Nanobody design against a Bacillota nucleotidyltransferase domain-containing protein

Target: MVRSFAEAAAVIRTTVMDKYPQVSRAFIFGSFADGVQTADSDLDVLIETRVAMGLSFLSLIQDIERAAGLVVDVITTRQALELESKFGYEITKKARIVYERAED

Starting nanobody (numbered sequentially along the chain): QVQLVESGGGLVQAGGSLRLSCAASGSDLNFTHMGWYRQAPGKQRELVATIPLGFNIYYADSVKGRFTISRDNAKNTVYLQMNSLKPEDTAVYYCRHSTFKGGGLESYWGQGTQVTVSS

Backbone model:
Amino acid sequence: MVRSFAEAAAVIRTTVMDKYPQVSRAFIFGSFADGVQTADSDLDVLIETRVAMGLSFLSLIQDIERAAGLVVDVITTRQALELESKFGYEITKKARIVYERAED
Amino acid sequence: QVQLVESGGGLVQAGGSLRLSCAASGSDLNFTHMGWYRQAPGKQRELVATIPLGFNIYYADSVKGRFTISRDNAKNTVYLQMNSLKPEDTAVYYCRHSTFKGGGLESYWGQGTQVTVSS
Repeated sequence: MVRSFAEAAAVIRTTVMDKYPQVSRAFIFGSFADGVQTADSDLDVLIETRVAMGLSFLSLIQDIERAAGLVVDVITTRQALELESKFGYEITKKARIVYERAED
Repeated sequence: QVQLVESGGGLVQAGGSLRLSCAASGSDLNFTHMGWYRQAPGKQRELVATIPLGFNIYYADSVKGRFTISRDNAKNTVYLQMNSLKPEDTAVYYCRHSTFKGGGLESYWGQGTQVTVSS
């Protein structure tokens, strides 16, 4: 079970690198990004996509949950902007990058 | 202070249908993710269906075409219509919703409702 930012970052990088080419960048937000996570914390993941995830979105969540051993919430940058607009939350500003896909 | 209560489970013959409900109560019911998980005996809990932000509904491959997730925001209720049920669908079904709390997403879970599909 993942317990630290570094462990969470490694799981996310491994999961997205070769399986999810739709993902251009990945970030952690919430308690893991703030260093205040507990044993009961979810892992909050923000992804930027170059194309729509389509059917791969659920499989991405499942893959990260299996590897991390805890509940994972994944949202896209577009979804995060909508949440910020509707509810005034600060997601994108506080998110910490953990993966950026290299250009080919 | 969020409470989720599932209902609608039970015993049904293969090929039958059930409709599960998840009623949310409490303060601050601004959910960003709403959905259903299930856990069969001796198996890992699996995500069945989810409504992130209400536009991108996703289903596990094992239930696609047979299950339909929907929501009624006025009632703070999420439904799972389960058709063409198979013995493999036998599990405890949990609703799970998440909302923002403390700068991140926090999960709320119901206690579960048993679905048993007999042959």

None of these binders has been made or tested; all structures and binding effects are computed predictions.

1. Problem: Is predicted binding to the target worse or better with F100->V/S107->N? Solution: Much worse. In the binder's CDR3, F100 packs against target Y89 and I91, while S107 hydrogen-bonds to target D42. The variant has no reliable pose. Valine may be too small to replace the ring, but the two mutations cannot be judged separately. The starting design remains the baseline, the best design so far.

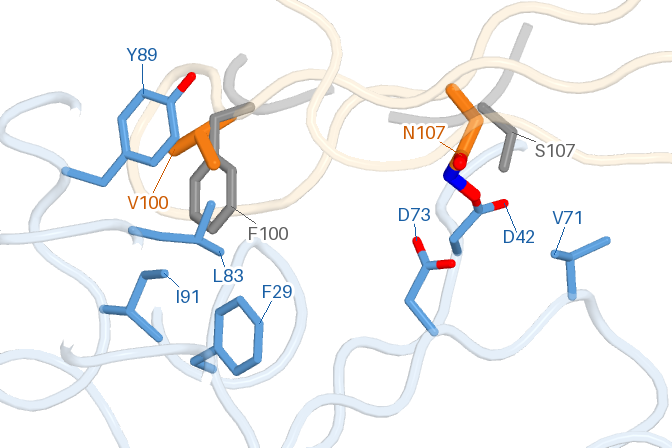
F100->V/S107->N near target D42, Y89 and I91, with old side chains gray, new ones orange and target residues blue. Here and below, any dashes link polar atoms that lie close in one sampled model; the text counts only contacts that most of the models share.

2. Problem: Does G104->S raise, lower or preserve predicted binding? Solution: It lowers it. G104 in CDR3 only grazes target F29, G30 and D44, yet with serine the model cannot place the binder confidently. The loop may need glycine's small size or backbone freedom here. The baseline stands.

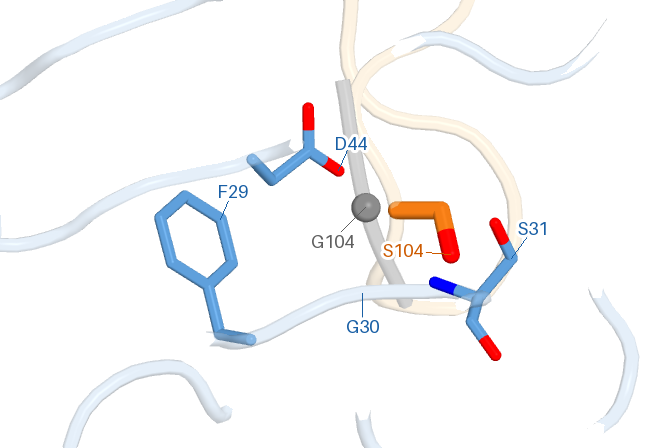
G104->S near target F29, G30 and D44.

3. Problem: Does the N30->S/Y58->W variant show enhanced predicted affinity over the baseline? Solution: No, diminished. N30 in CDR1 has no lasting contact, whereas Y58 in CDR2 rests on F57 and L58 of a target helix. The variant's placement is uncertain. Tryptophan may be too bulky, though an effect of S30 cannot be excluded. Both are dropped.

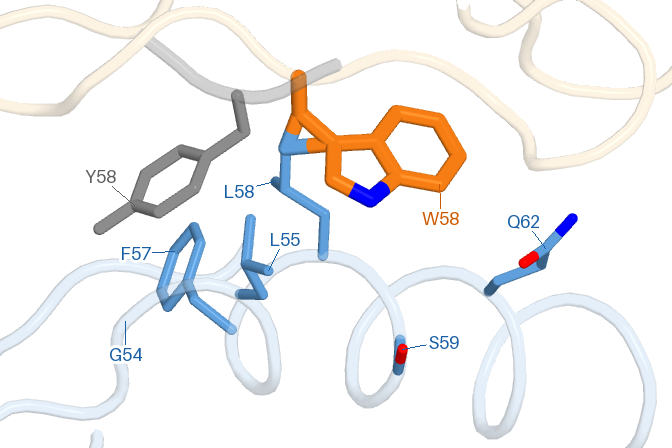
Y58->W near target F57 and L58.

4. Problem: Is modelled binding worse or better with L105->F? Solution: Better. L105 in CDR3 packs against target strand residues D44 and D73, with a backbone hydrogen bond to D44. Phenylalanine keeps all this and also reaches target F29 and I75, probably covering hydrophobic surface that leucine leaves open. Binder T32 also meets target Y89. This variant becomes the baseline.

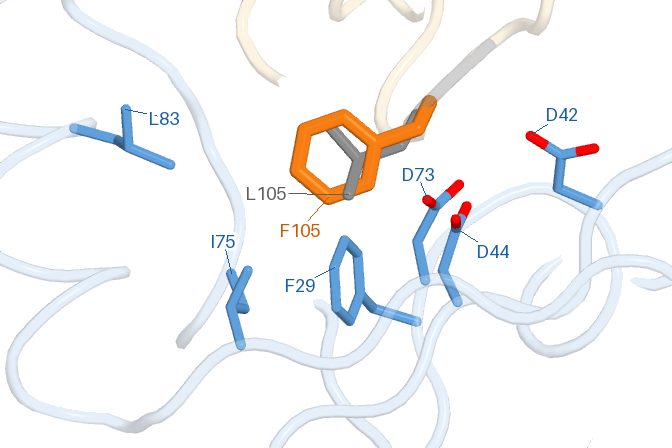
L105->F near target F29, D44, D73 and I75.

5. Problem: Indicate whether F55->R raises, lowers or preserves predicted binding. Solution: It raises it. In CDR2, a ring lying against target Q79 gives way to a salt bridge with target E82, suggesting that this polar helix surface prefers a positive charge. Binder F31 gains packing on target K86 and F87, and binder H33 on target D73, while binder T32 and L53 leave target Y89 and F87, respectively. R55 is carried forward.

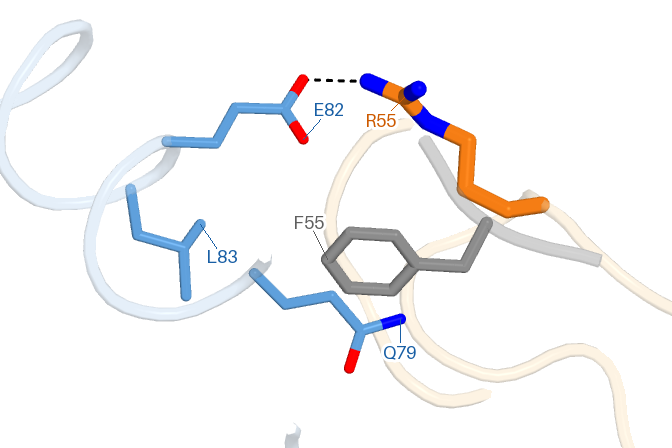
F55->R near target Q79, E82 and L83.

6. Problem: Is the S98->G/G103->F variant expected to bind more tightly than the baseline? Solution: No, far more weakly. In CDR3, S98 hydrogen-bonds to target D73, and G103 brushes target F29 and G30. No dependable pose emerges for the variant. Losing the hydroxyl, adding a large ring, or both could be responsible. Neither mutation is kept.

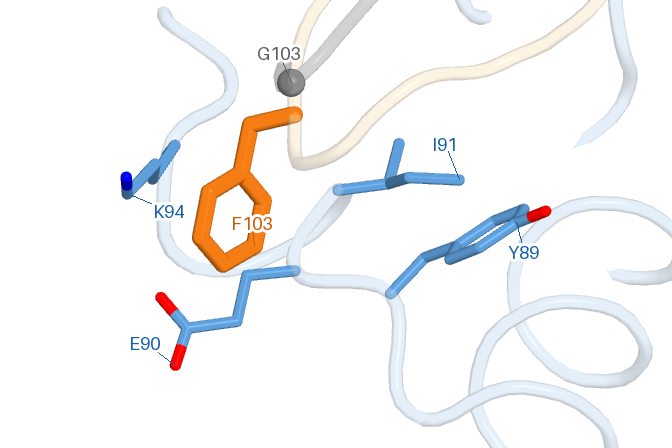
G103->F overlaid on the baseline pose, near target Y89, E90, I91 and K94.

7. Problem: Is predicted binding worse or better with N56->D? Solution: Neither; about the same. This CDR2 position makes no consistent target contact with either side chain, so the new charge apparently has nothing to act on. The baseline keeps N56.

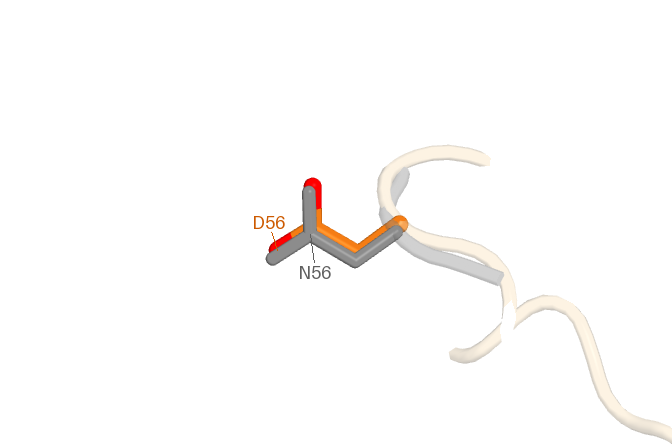
N56->D, with no target residue close enough to be drawn.

8. Problem: Does H33->G raise, lower or preserve computed binding? Solution: It roughly preserves it. Glycine gives up this CDR1 position's packing on target D73. Binder F31 also loses target K86 and F87, and binder P52 loses target F57. Binder Q44, however, gains packing and a hydrogen bond to the backbone of target R66, which may offset the losses. H33 stays.

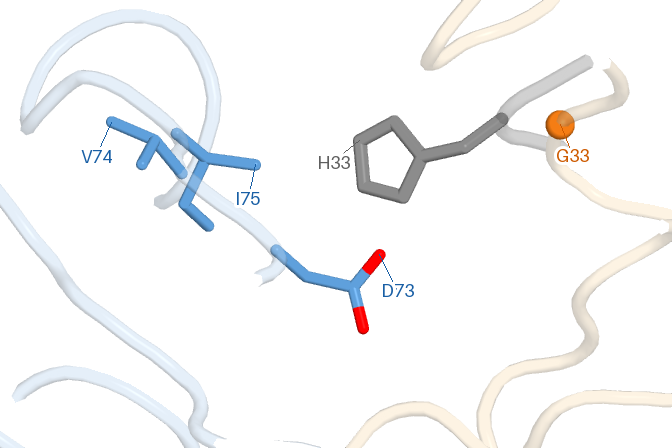
H33->G near target D73, V74 and I75.

9. Problem: Does the P52->I/N56->D variant show enhanced predicted affinity? Solution: Yes, enhanced. In CDR2, isoleucine packs against target F57 as proline did, and D56 now hydrogen-bonds to target Q79. Binder Q44 also touches target R66. Since N56->D alone changed little, I52 seems necessary for the gain, perhaps by letting the loop bring D56 within reach. Both mutations enter the baseline.

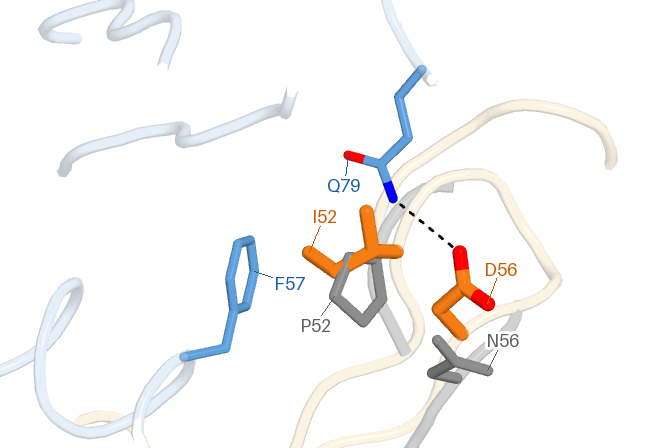
P52->I/N56->D near target F57 and Q79.

10. Problem: Is modelled binding worse or better with T50->S/D56->T? Solution: Worse. In CDR2, position 50 skims target L58 either way, but T56 loses the hydrogen bond to target Q79. Binder F31 leaves target L83, K86 and F87, and binder R55 nears the like-charged target K86. New packing by binder T32 and L53 apparently fails to compensate. The lost bond is a plausible cause, but is not tested alone. The baseline holds.

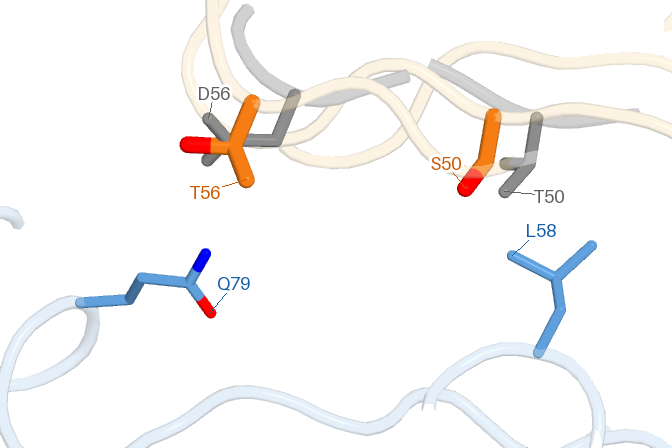
T50->S/D56->T near target L58 and Q79.

11. Problem: Indicate whether S107->G raises, lowers or preserves predicted binding. Solution: It essentially preserves it. This CDR3 residue loses its side-chain hydrogen bond to target D42 but keeps the backbone one, and binder Q44 leaves target R66. The hydroxyl appears dispensable. The baseline is unchanged.

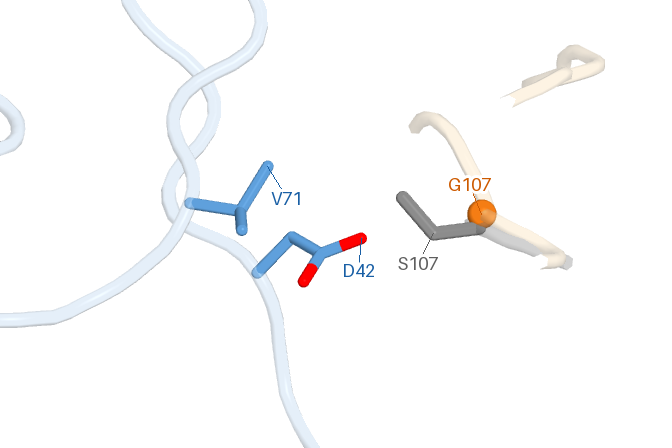
S107->G near target D42 and V71.

12. Problem: Does the F31->I variant show enhanced predicted affinity over the baseline? Solution: No, comparable. F31 in CDR1 lies against target L83, K86 and F87, while isoleucine makes no stable contact. Binder L53 gains packing on target E82 and binder Y58 a hydrogen bond to target Q79, possibly making up the difference, although binder R55 again approaches target K86. F31 remains.

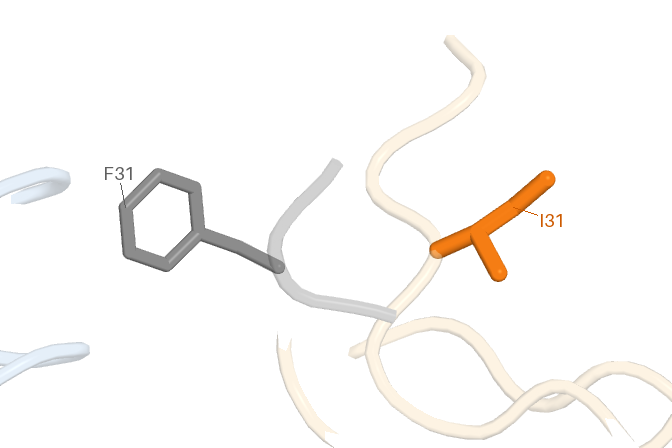
F31->I, with the old binder overlaid on the new pose and no target residue close enough to be drawn.

13. Problem: Is binding expected to be worse or better with L53->P/G103->L? Solution: Worse. In CDR2, P53 keeps packing on target L83 but trades packing on target Q79 for a backbone hydrogen bond. In CDR3, L103 keeps glycine's backbone bond to target G30 and adds packing on target G30 and D34. Binder F31 loses its helix contacts, but the previous trial tolerated that, so the contacts do not clearly explain the decline. Both mutations are discarded.

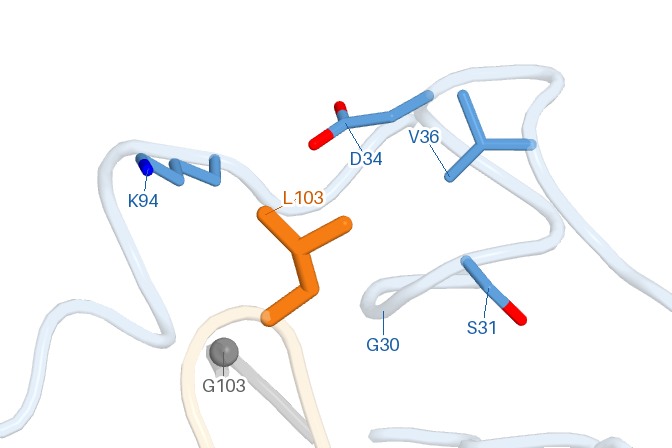
G103->L near target G30, D34 and K94.

14. Problem: Does G103->T raise, lower or preserve modelled binding? Solution: It preserves it, more or less. Threonine retains the CDR3 backbone bond to target G30, hydrogen-bonds to target D34 and packs against target K94, while binder Q44 leaves target R66. A small polar side chain seems to fit here without a net benefit. The baseline keeps G103.

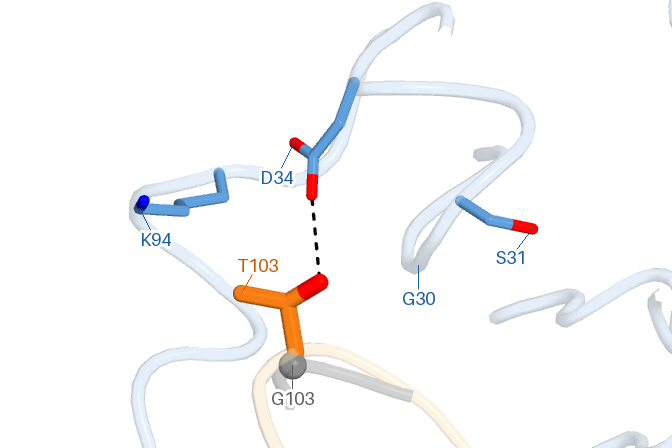
G103->T near target G30, D34 and K94.

15. Problem: Is the H33->N/S107->G variant predicted to have enhanced affinity? Solution: Yes, enhanced. In CDR1, N33 hydrogen-bonds to target D73, where histidine only packed. In CDR3, G107 now scarcely contacts target D42, and F100 gains target F29. Binder Q44 leaves target R66. S107->G alone was neutral, which points to N33, perhaps helped by G107; its amide is a natural donor for a carboxylate. Both are carried forward.

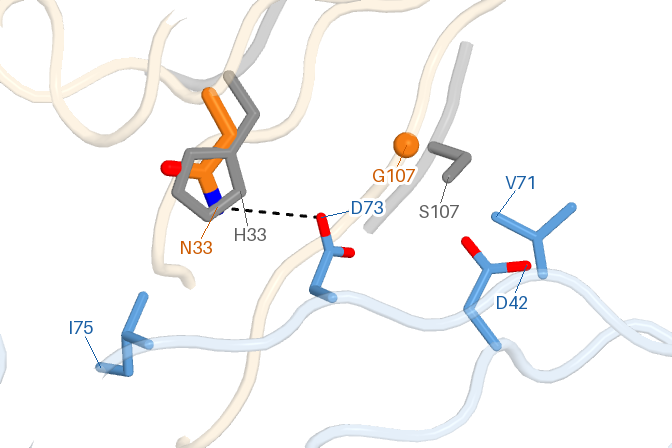
H33->N/S107->G near target D42 and D73.

16. Problem: Is predicted binding worse or better with R96->E? Solution: Far worse. R96 in CDR3 forms salt bridges with target D42 and D73 and packs against target V71. With glutamate, no convincing pose is found, most likely because a negative charge now faces those aspartates. R96 stays.

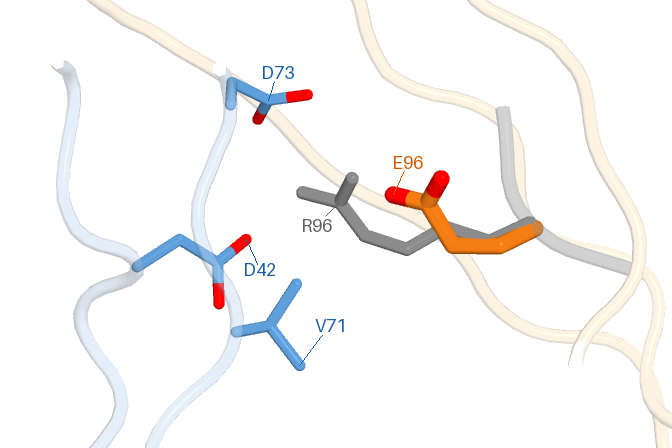
R96->E overlaid on the baseline pose, near target D42, V71 and D73.

The best design overall comes from trial 15 and carries H33->N/P52->I/F55->R/N56->D/L105->F/S107->G. Its interface is modelled with confidence, and it is predicted to bind far better than the start.

Final nanobody: QVQLVESGGGLVQAGGSLRLSCAASGSDLNFTNMGWYRQAPGKQRELVATIILGRDIYYADSVKGRFTISRDNAKNTVYLQMNSLKPEDTAVYYCRHSTFKGGGFEGYWGQGTQVTVSS

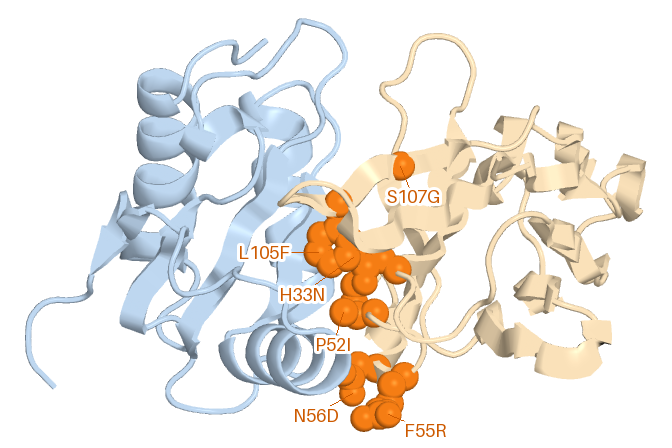
The final complex, with the target pale blue, the binder pale orange and side chains that differ from the start as orange spheres.

The predictions favor a binder that meets the target's acidic D42 and D73 with a positive charge at binder position 96, supported by hydrogen-bond donors to D73 at 33 and 98. Beside these, they favor aromatic rings: binder F105 against target F29 and I75, and binder F100 against target F29, Y89 and I91.

On the target's helices, the favored design sets binder I52 and Y58 against F57, a positive residue at 55 against E82, and, together with I52, an aspartate at 56 against Q79. The framework also takes part, though it was never varied: binder Y37 meets target E65, L47 meets L58 and I61, and W109 meets V71. Binder F31 and the side chain at 107 appear replaceable.

The predictions argue most clearly against a negative charge at binder position 96 and against serine in place of G104. With less certainty, because each came with a second mutation, they also disfavor shrinking F100, enlarging Y58, giving up S98 or D56, placing proline at 53 and putting a large hydrophobic residue at 103.